An arginine, with a long hydrocarbon stem and a positively charged tip, stood out on the helical surface of the target, chorismate mutase from Actinomycetes. Nonpolar and acidic residues lay nearby. Every structure and binding verdict below came from computation, and none from experiment.

Target sequence: MAEPDASLPELVLRRLAISEQVAAAKFGAGRPVDDPVREQRELARVRTLAREVGLDPDLAAGFLADQIAASKQVQRRLFAHWTEHPGDRPAGGPDLSVLRAELDGLTVALLDRLAETGPEPLVPPETPDALNQDPLRTAYRTLGQRRS

Starting minibinder, 71 residues: SRKERARRLLRLLRFFLRSDFSREEAKKIFEFFYKNNRPYQKEFFSKFGSEDAFYYFLKNGSDEDFDALFR

This is the structural model for those sequences.
């Protein structure tokens, strides 16, 4: 979480990994992947938080929007898979409220780490996990379009 | 420096916890952060005597008292 413990790519991957548990909680409860009210609140918070670290609020909001979009890609794929193969859905796991607190804590760490990056475009890290390859490209869309 | 990073991260967390979260949500966010950021918390935890006192300070402490934490 803190700088000596995790890099920006590690935090992005950590956030994306929580998406599988979020999907399981939502699917089991019959909740949709999209939650636009929560999503808009998250974006508004991150714009305000960006000023505290000297980040452009539009950059920060775009970055978080990319994280949310990447997470939804993972969740939609898992929902489709579990619809076809219900026995593959993991039983148990944390409640959605616990997972959301983890995501919100990661938002703080992600913005702190993002504020330490230079202005140059960043590329997504490599991942062997096929589920995460396309979502990871999505997660880096804004960062890949930065100008130095 | 390590102290500047801790100050910045705690300032961000303080600001974030004071936004439009419920009391229950804010406490869970703090607990996740506290558990996953222990090296920095150890330095400041001793000043408050408990996790709950530190949370209360971040949530409710004045700007002046917060800035003094880093003296």
């Amino acid at each position: 979480m803190a700088e000596p413990d995790a890099s920006l790519p590690e935090l992005v991957l950590r956030r994306l990994a929580i998406s599988e548990q979020v999907a399981a909680a939502k699917f089991g409860a019959g909740r949709p992947v999209d939650d636009p009210v929560r999503e808009q609140r998250e974006l508004a918070r991150v714009r305000t938080l960006a000023r505290e670290v000297g980040l452009d609020p539009d950059l920060a909001a775009g970055f978080l929007a990319d994280q949310i979009a990447a997470s939804k890609q993972v969740q939609r794929r898992l929902f489709a898979h579990w619809t076809e193969h219900p026995g593959d859905r993991p039983a148990g796991g944390p409640d959605l409220s616990v997972l959301r607190a983890e995501l919100d804590g990661l938002t703080v760490a992600l913005l702190d780490r993002l504020a330490e990056t230079g202005p140059e475009p960043l590329v997504p890290p490599e991942t062997p996990d096929a589920l995460n390859q396309d979502p990871l490209r999505t997660a880096y869309r804004t960062l890949g379009q930065r100008r130095s | 420096s390590r102290k500047e990073r801790a100050r910045r991260l705690l300032r961000l967390l303080r600001f974030f916890l004071r936004s439009d979260f419920s009391r229950e949500e804010a406490k869970k966010i703090f607990e996740f952060f506290y558990k996953n950021n222990r090296p920095y918390q150890k330095e400041f935890f001793s000043k408050f005597g408990s996790e709950d006192a530190f949370y209360y300070f971040l949530k409710n402490g004045s700007d002046e008292d917060f800035d003094a934490l880093f003296r």

That arginine was the target's Arg45, and it formed a salt bridge with binder Asp20. The binder's first helix laid Leu12, Phe15 and Phe16 around target Leu49, while its Arg5 and Arg8 paired with target Glu116. Its second helix ran along the target from Ala101 to Leu106. Each candidate was made from the template, meaning the best design up to that point, and compared with it.

## Candidate 1

It would seem that p.Arg8Lys, p.Arg11His and p.Leu12Ile left predicted affinity far lower. The candidate had no reliable pose, and the template was kept. On the binder's first helix, Arg8 had paired with target Asp112 and Glu116, Leu12 had rested on target Leu49, Val53 and Asp112, and Arg11 had only grazed target Glu52. Lysine offers fewer hydrogen bonds than arginine, and isoleucine branches closer to the backbone than leucine, so even these conservative changes may have spoiled the fit.

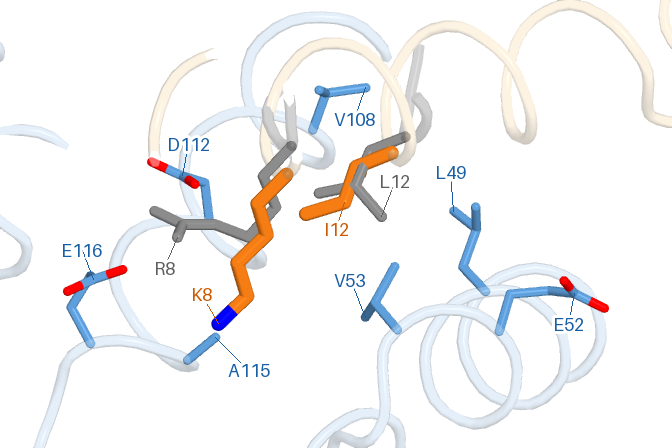
Binder p.Leu12Ile and p.Arg8Lys near target Leu49, Val53, Asp112 and Glu116, with old side chains gray, new ones orange and target residues blue. In every panel, a dashed line is a polar contact in that particular model; the description keeps to bonds found in a majority of the models.

## Candidate 2

Relative to the template, p.Arg11Ser with p.Tyr40Phe was predicted to bind far worse, and the pair was dropped. Binder Arg11 had lightly touched target Glu52, and Tyr40, on the third helix, had leaned on target Pro4. The substitutions removed a positive charge and a ring hydroxyl, but such modest contacts did not explain why no convincing pose remained.

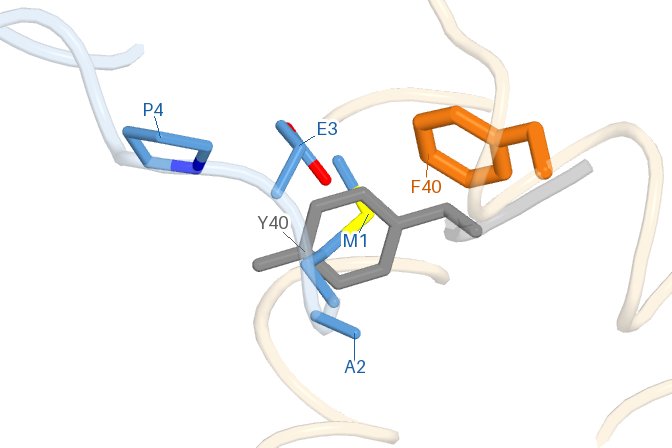
Binder p.Tyr40Phe beside target Met1 to Pro4.

## Candidate 3

I'd call p.Arg8Gln, p.Lys28Phe and p.Tyr40Ala a heavy loser for predicted binding, and none was kept. The placement of the binder became uncertain. Glutamine could not reproduce the salt bridges from binder Arg8 to target Asp112 and Glu116, and phenylalanine lacked the amine with which Lys28 had hydrogen-bonded to target Ser97. Alanine removed the ring that had met target Pro4. Any of these could have contributed.

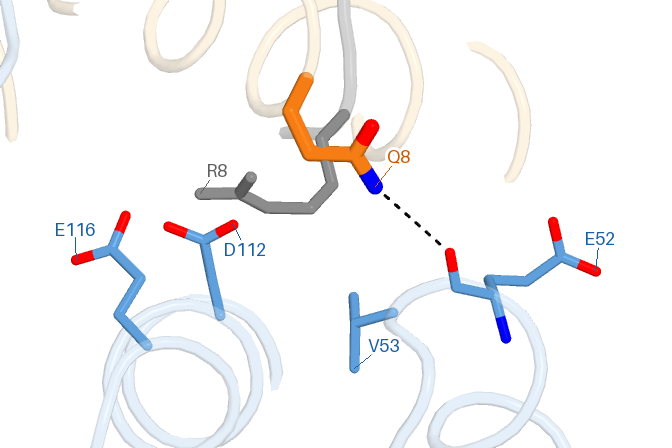
Binder p.Arg8Gln near target Val53, Asp112 and Glu116.

## Candidate 4

Together, p.Ser19Asn and p.Asp20Asn rendered the binder far less potent in the prediction, so the template stood. Both lay in the loop after the binder's first helix, where Ser19 had brushed target Arg45 and Asp20 had paired with it. No dependable pose emerged. Asparagine resembles aspartate in shape but has no charge, making loss of the salt bridge a plausible cause, although position 19 changed too.

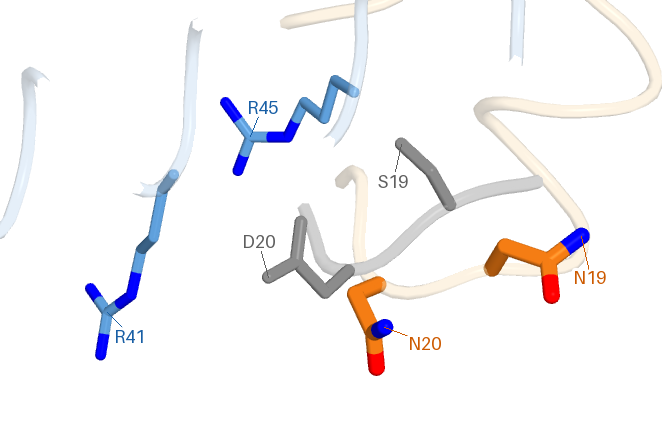
Binder p.Asp20Asn and p.Ser19Asn, laid onto the earlier design's pose, near target Arg41 and Arg45.

## Candidate 5

Looked at p.Asp20Glu alone. The predicted call was reduced binding, and aspartate stayed. The binder's salt bridge to target Arg45 gave way to a backbone hydrogen bond with the same residue. Since the charge was unchanged, the extra methylene probably put the carboxylate in the wrong place for pairing.

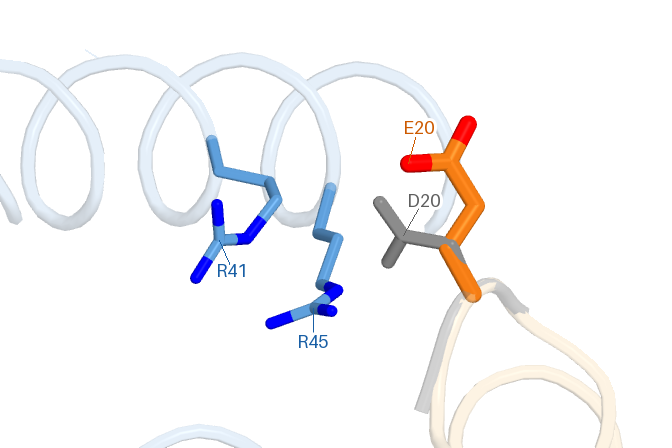
Binder p.Asp20Glu facing target Arg41 and Arg45.

## Candidate 6

It would seem that p.Phe15Thr with p.Pro39Ser left predicted affinity higher, and this became the template. On the binder's first helix, Thr15 still met target Leu49 and Glu52 but gave up the phenyl ring's contact with Thr48. On the third helix, Ser39 hydrogen-bonded to target Asp5, where proline had made no lasting contact. Serine can donate hydrogen bonds and proline cannot, which may explain the gain, though neither substitution was tested alone.

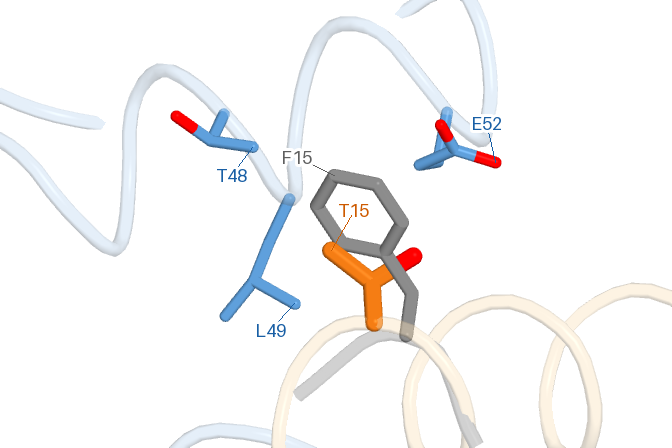
Binder p.Phe15Thr against target Thr48, Leu49 and Glu52.

## Candidate 7

Relative to the template, p.Thr15Phe with p.Lys28Phe was predicted to bind far worse, and both were discarded. No trustworthy pose was found. Binder Thr15 had sat against target Leu49 and Glu52, while Lys28 had skimmed target Ser97, Val98 and Ala101. The starting design had accommodated Phe15, whereas both candidates carrying Phe28 lost their pose. That cast suspicion on a ring at position 28 without proving it responsible.

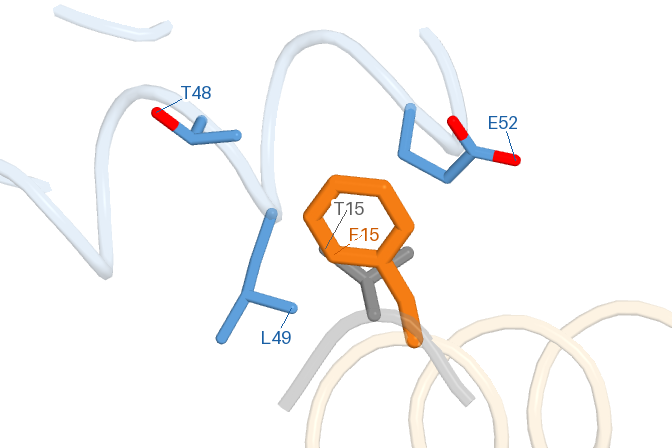
Binder p.Thr15Phe near target Thr48, Leu49 and Glu52.

## Candidate 8

I'd call p.Arg8Glu with p.Asn36Trp a heavy loser for modelled binding, and the template was unchanged. The binder again lacked a credible placement. Its Arg8 had paired with target Asp112 and Glu116, which would be expected to repel glutamate. Its Asn36, ending the second helix, had only brushed target Asp5 and Arg14, and whether a bulky tryptophan fitted there remained unresolved.

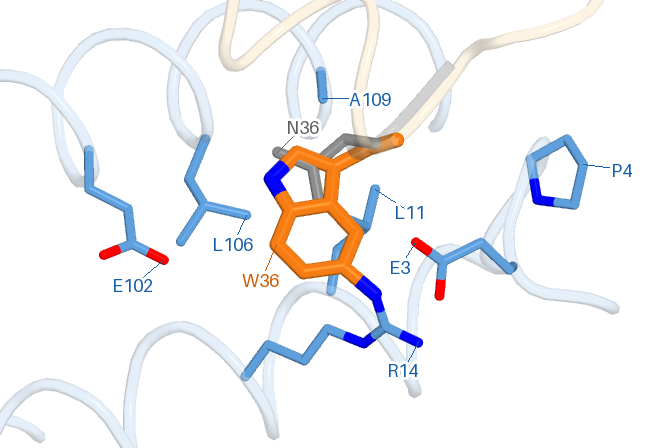
Binder p.Asn36Trp near target Leu11, Arg14, Leu106 and Ala109.

## Candidate 9

On its own, p.Arg38Pro rendered the binder more potent in the prediction, and it was carried forward. Binder Arg38 had scarcely reached target Asp5, but proline nestled against Glu3, Pro4 and Asp5 in the target's N-terminal loop. Nearby, binder Lys35 gained a backbone hydrogen bond to target Arg14, and binder Asn36 bonded backbone to backbone with target Ala6. Proline suits the start of a helix, and here it may have steadied the third helix and the preceding turn.

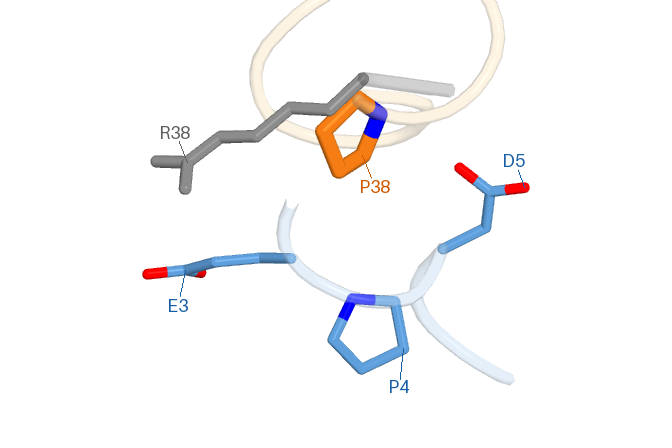
Binder p.Arg38Pro beside target Glu3, Pro4 and Asp5.

## Candidate 10

Looked at p.Ile29Phe with p.Tyr34Phe, both on the binder's second helix. The predicted call was enhanced binding, and both entered the template. Ile29 had touched target Asp104, and the larger ring also covered Gly105 and Val108, perhaps using the room left by glycine. Position 34 had no persistent target contact before or after.

Binder Phe32 also picked up target Val98. Against these gains, binder Phe21 left target Arg45, Lys35 lost its bond to target Arg14, and Asn36 came off target Ala109. The benefit could not be assigned to either substitution.

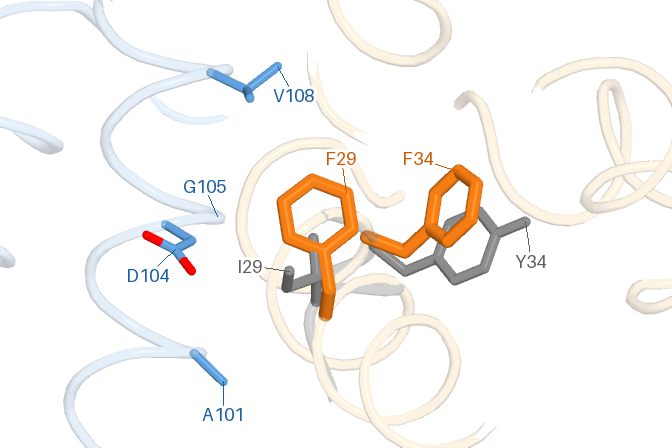
Binder p.Ile29Phe and p.Tyr34Phe, with target Ala101, Asp104, Gly105 and Val108.

## Candidate 11

It would seem that p.Arg5Thr, p.Thr15Asp and p.Phe21Asn left predicted affinity far lower, and none was retained. Binder Arg5 had formed salt bridges with target Asp5, Asp112 and Glu116, despite lying near target Arg113. Threonine barely reached Glu116. Binder Asp15 traded packing on target Leu49 and Glu52 for a like charge beside Glu52, and Asn21 lost the faint contacts with target Arg45 and Asp104.

Binder Arg8 also loosened from target Asp112 and Ala115, although Phe33 gained target Ala109. Making the first helix less positive probably suited this acidic surface poorly.

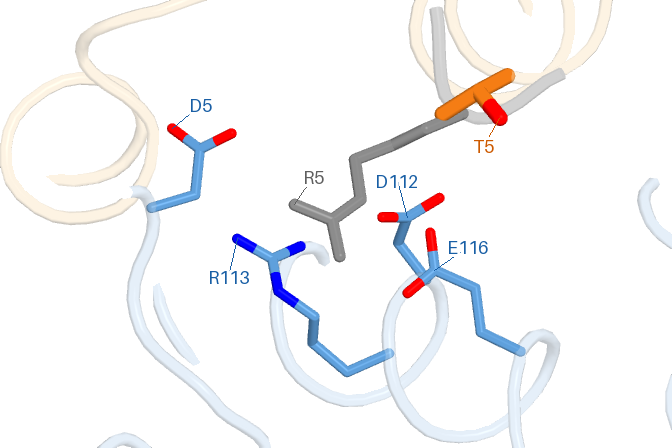
Binder p.Arg5Thr near target Asp5, Asp112, Arg113 and Glu116.

## Candidate 12

Relative to the template, p.Leu12Ala, p.Phe32Trp and p.Lys35Asn were predicted to bind far worse and were set aside. The pose could no longer be trusted. Binder Leu12 had sat among target Leu49, Val53, Val108, Leu111 and Asp112, a mostly nonpolar patch that alanine would likely leave underfilled. Tryptophan added bulk where binder Phe32 had met target Val98, Ala101 and Glu102, and asparagine removed the charge that paired binder Lys35 with Glu102.

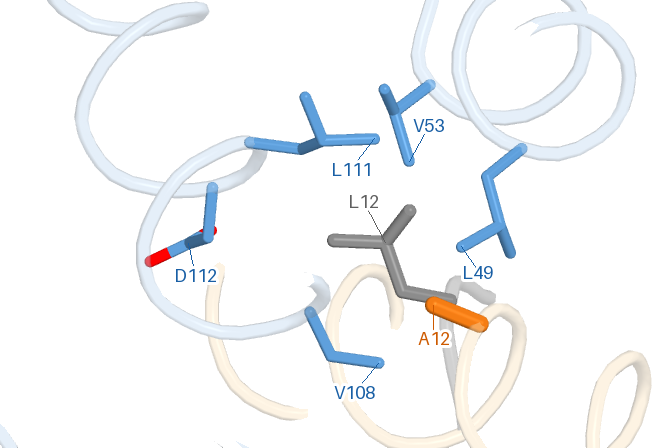
Binder p.Leu12Ala amid target Leu49, Val53, Val108, Leu111 and Asp112.

## Candidate 13

I'd call p.Lys28Glu with p.Phe32Asn a loser for predicted binding, and the template stayed. Binder Lys28 had rested on target Ala101, whereas glutamate only skimmed Ser97, Val98 and Ala101. Binder Asn32 kept target Glu102 but lost Val98 and Ala101. Farther away, binder Arg5, Pro38 and Tyr40 lost packing against target Asp112, Pro4 and Asp5, respectively. Thinner packing, or a new acid near the target's own acids, may have been responsible.

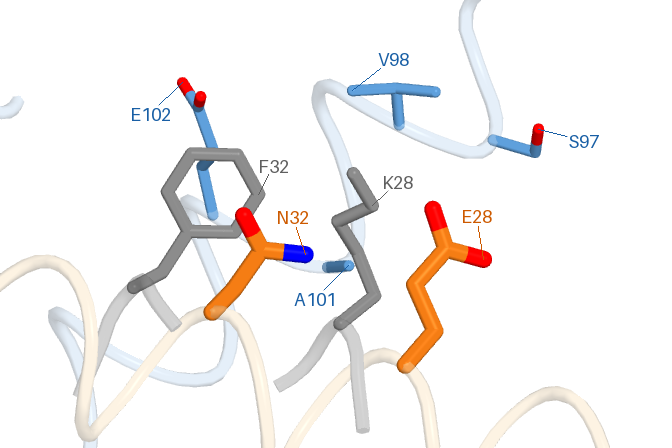
Binder p.Phe32Asn and p.Lys28Glu along target Ser97, Val98, Ala101 and Glu102.

## Candidate 14

Together, p.Arg11Lys, p.Ser19Met and p.Phe29Ile rendered the binder more potent in the prediction, and all were adopted. Binder Lys11 settled against target Glu52, which arginine had only grazed. Binder Met19 stretched across target Arg45, Thr48 and Leu49, where serine had hardly reached Arg45, and binder Phe21 regained Arg45.

The restored Ile29 kept target Asp104 but gave up Gly105 and Val108, and binder Leu12 also lost Val108. Methionine's flexible nonpolar chain, lying along the arginine's stem, plausibly helped offset these losses.

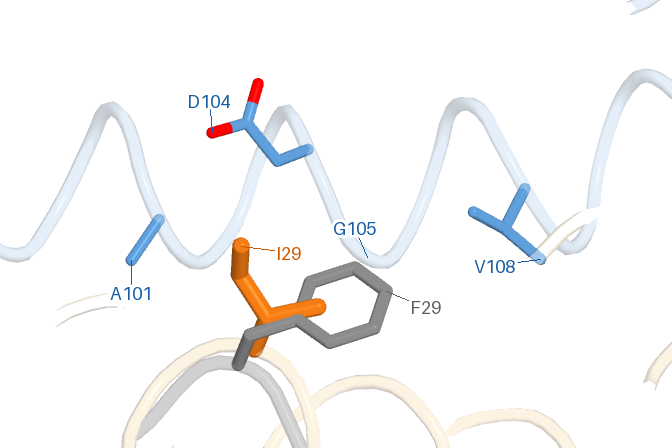
Binder p.Phe29Ile facing target Ala101, Asp104, Gly105 and Val108.

## Candidate 15

Looked at p.Phe32Asn, p.Asn36Tyr and p.Lys59Ile. The predicted call was enhanced binding, giving a new template. Binder Asn32 kept target Glu102 and replaced packing on Ala101 with a hydrogen bond to its backbone. Having also appeared in the weaker candidate 13, asparagine seemed to depend on its surroundings.

Binder Tyr36 preserved the backbone hydrogen bonds to target Ala6 and Arg113, along with packing on Leu11. It gave up Ala109 and a hydrogen bond to Arg14, instead laying its ring against Arg14 and Leu106, which may have buried more nonpolar surface. Position 59, on the binder's fourth helix, made no steady target contact with either side chain.

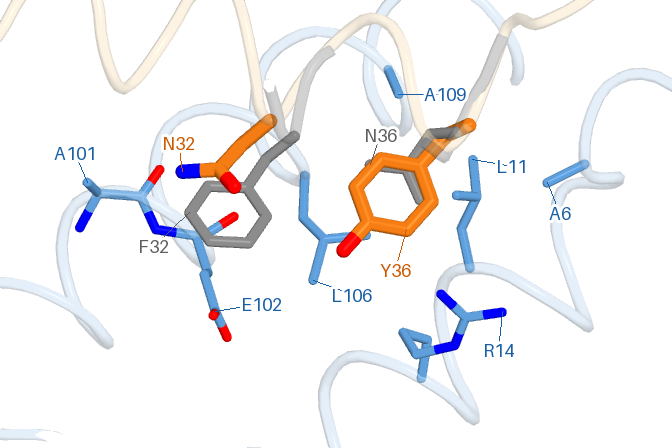
Binder p.Asn36Tyr and p.Phe32Asn among target Ala6, Leu11, Arg14, Ala101, Glu102 and Leu106.

## Candidate 16

It would seem that p.Arg8Asp, p.Phe16Arg and p.Tyr36His left predicted affinity far lower, and they were rejected. The pose shifted. Binder Asp8 lost all steady contact, including the salt bridges to target Asp112 and Glu116. Binder Arg16 met only target Thr48, abandoning Arg45, Leu49, Asp104 and Val108, and Leu12 came away from target Val53, Leu111 and Asp112. Binder Arg2 found target Asp5 and Glu116, though close to the like charge of Arg113.

Binder His36 kept most of tyrosine's contacts, exchanging the bond to target Arg113 for one to Arg14. The damage therefore probably arose on the first helix.

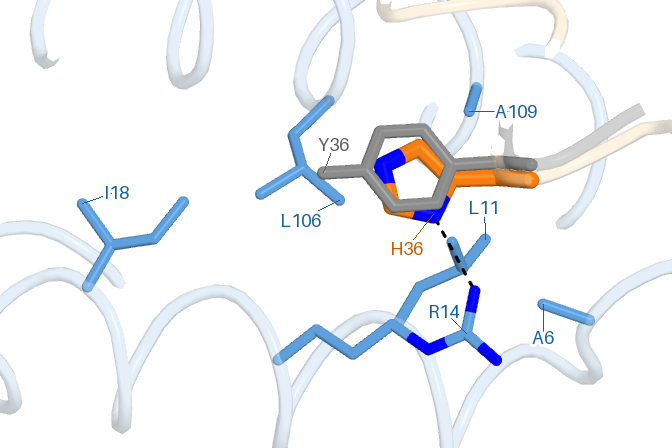
Binder p.Tyr36His near target Ala6, Leu11, Arg14 and Leu106.

## What the predictions favored

Candidate 15 was the best overall, with a confidently modelled interface and far better predicted binding than the start. It carried p.Arg11Lys, p.Phe15Thr, p.Ser19Met, p.Phe32Asn, p.Tyr34Phe, p.Asn36Tyr, p.Arg38Pro, p.Pro39Ser and p.Lys59Ile.

Final sequence: SRKERARRLLKLLRTFLRMDFSREEAKKIFENFFKYNPSYQKEFFSKFGSEDAFYYFLINGSDEDFDALFR

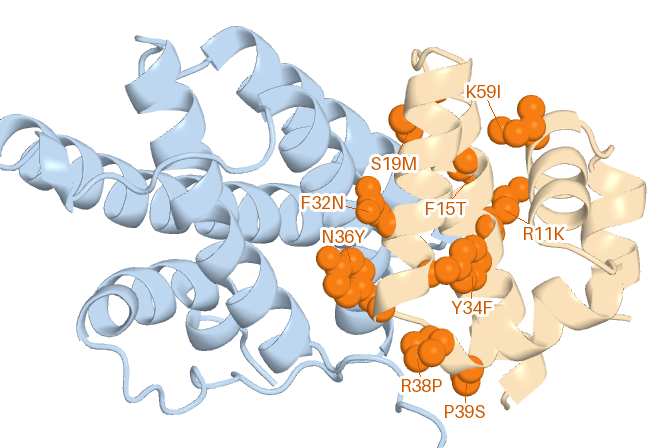
The final complex, with the target pale blue, the binder pale orange and side chains that differ from the start as orange spheres.

The predictions favored a nonpolar center, with binder Leu12 and Phe16 covering the target patch around Leu49, Val53, Val108 and Leu111, and a small, uncharged Thr15 alongside. They favored matched charges around it: binder Arg8 for target Asp112 and Glu116, Lys11 for target Glu52, and the short Asp20 for target Arg45, whose stem was covered by binder Met19 and Phe21.

Farther along, the best design offered an amide at position 32 to the backbone of target Ala101, and a tyrosine ring at 36 to target Leu11, Arg14 and Leu106. Binder Pro38 and the hydrogen-bonding Ser39 suited the target's N-terminal loop.

Only the preferences for Pro38 over arginine and Asp20 over glutamate rested on single substitutions. With that caution, the predictions argued against replacing binder Arg8 or Leu12, putting acids at 8 or 15, charging position 16, placing phenylalanine at 28, and lengthening or neutralizing Asp20.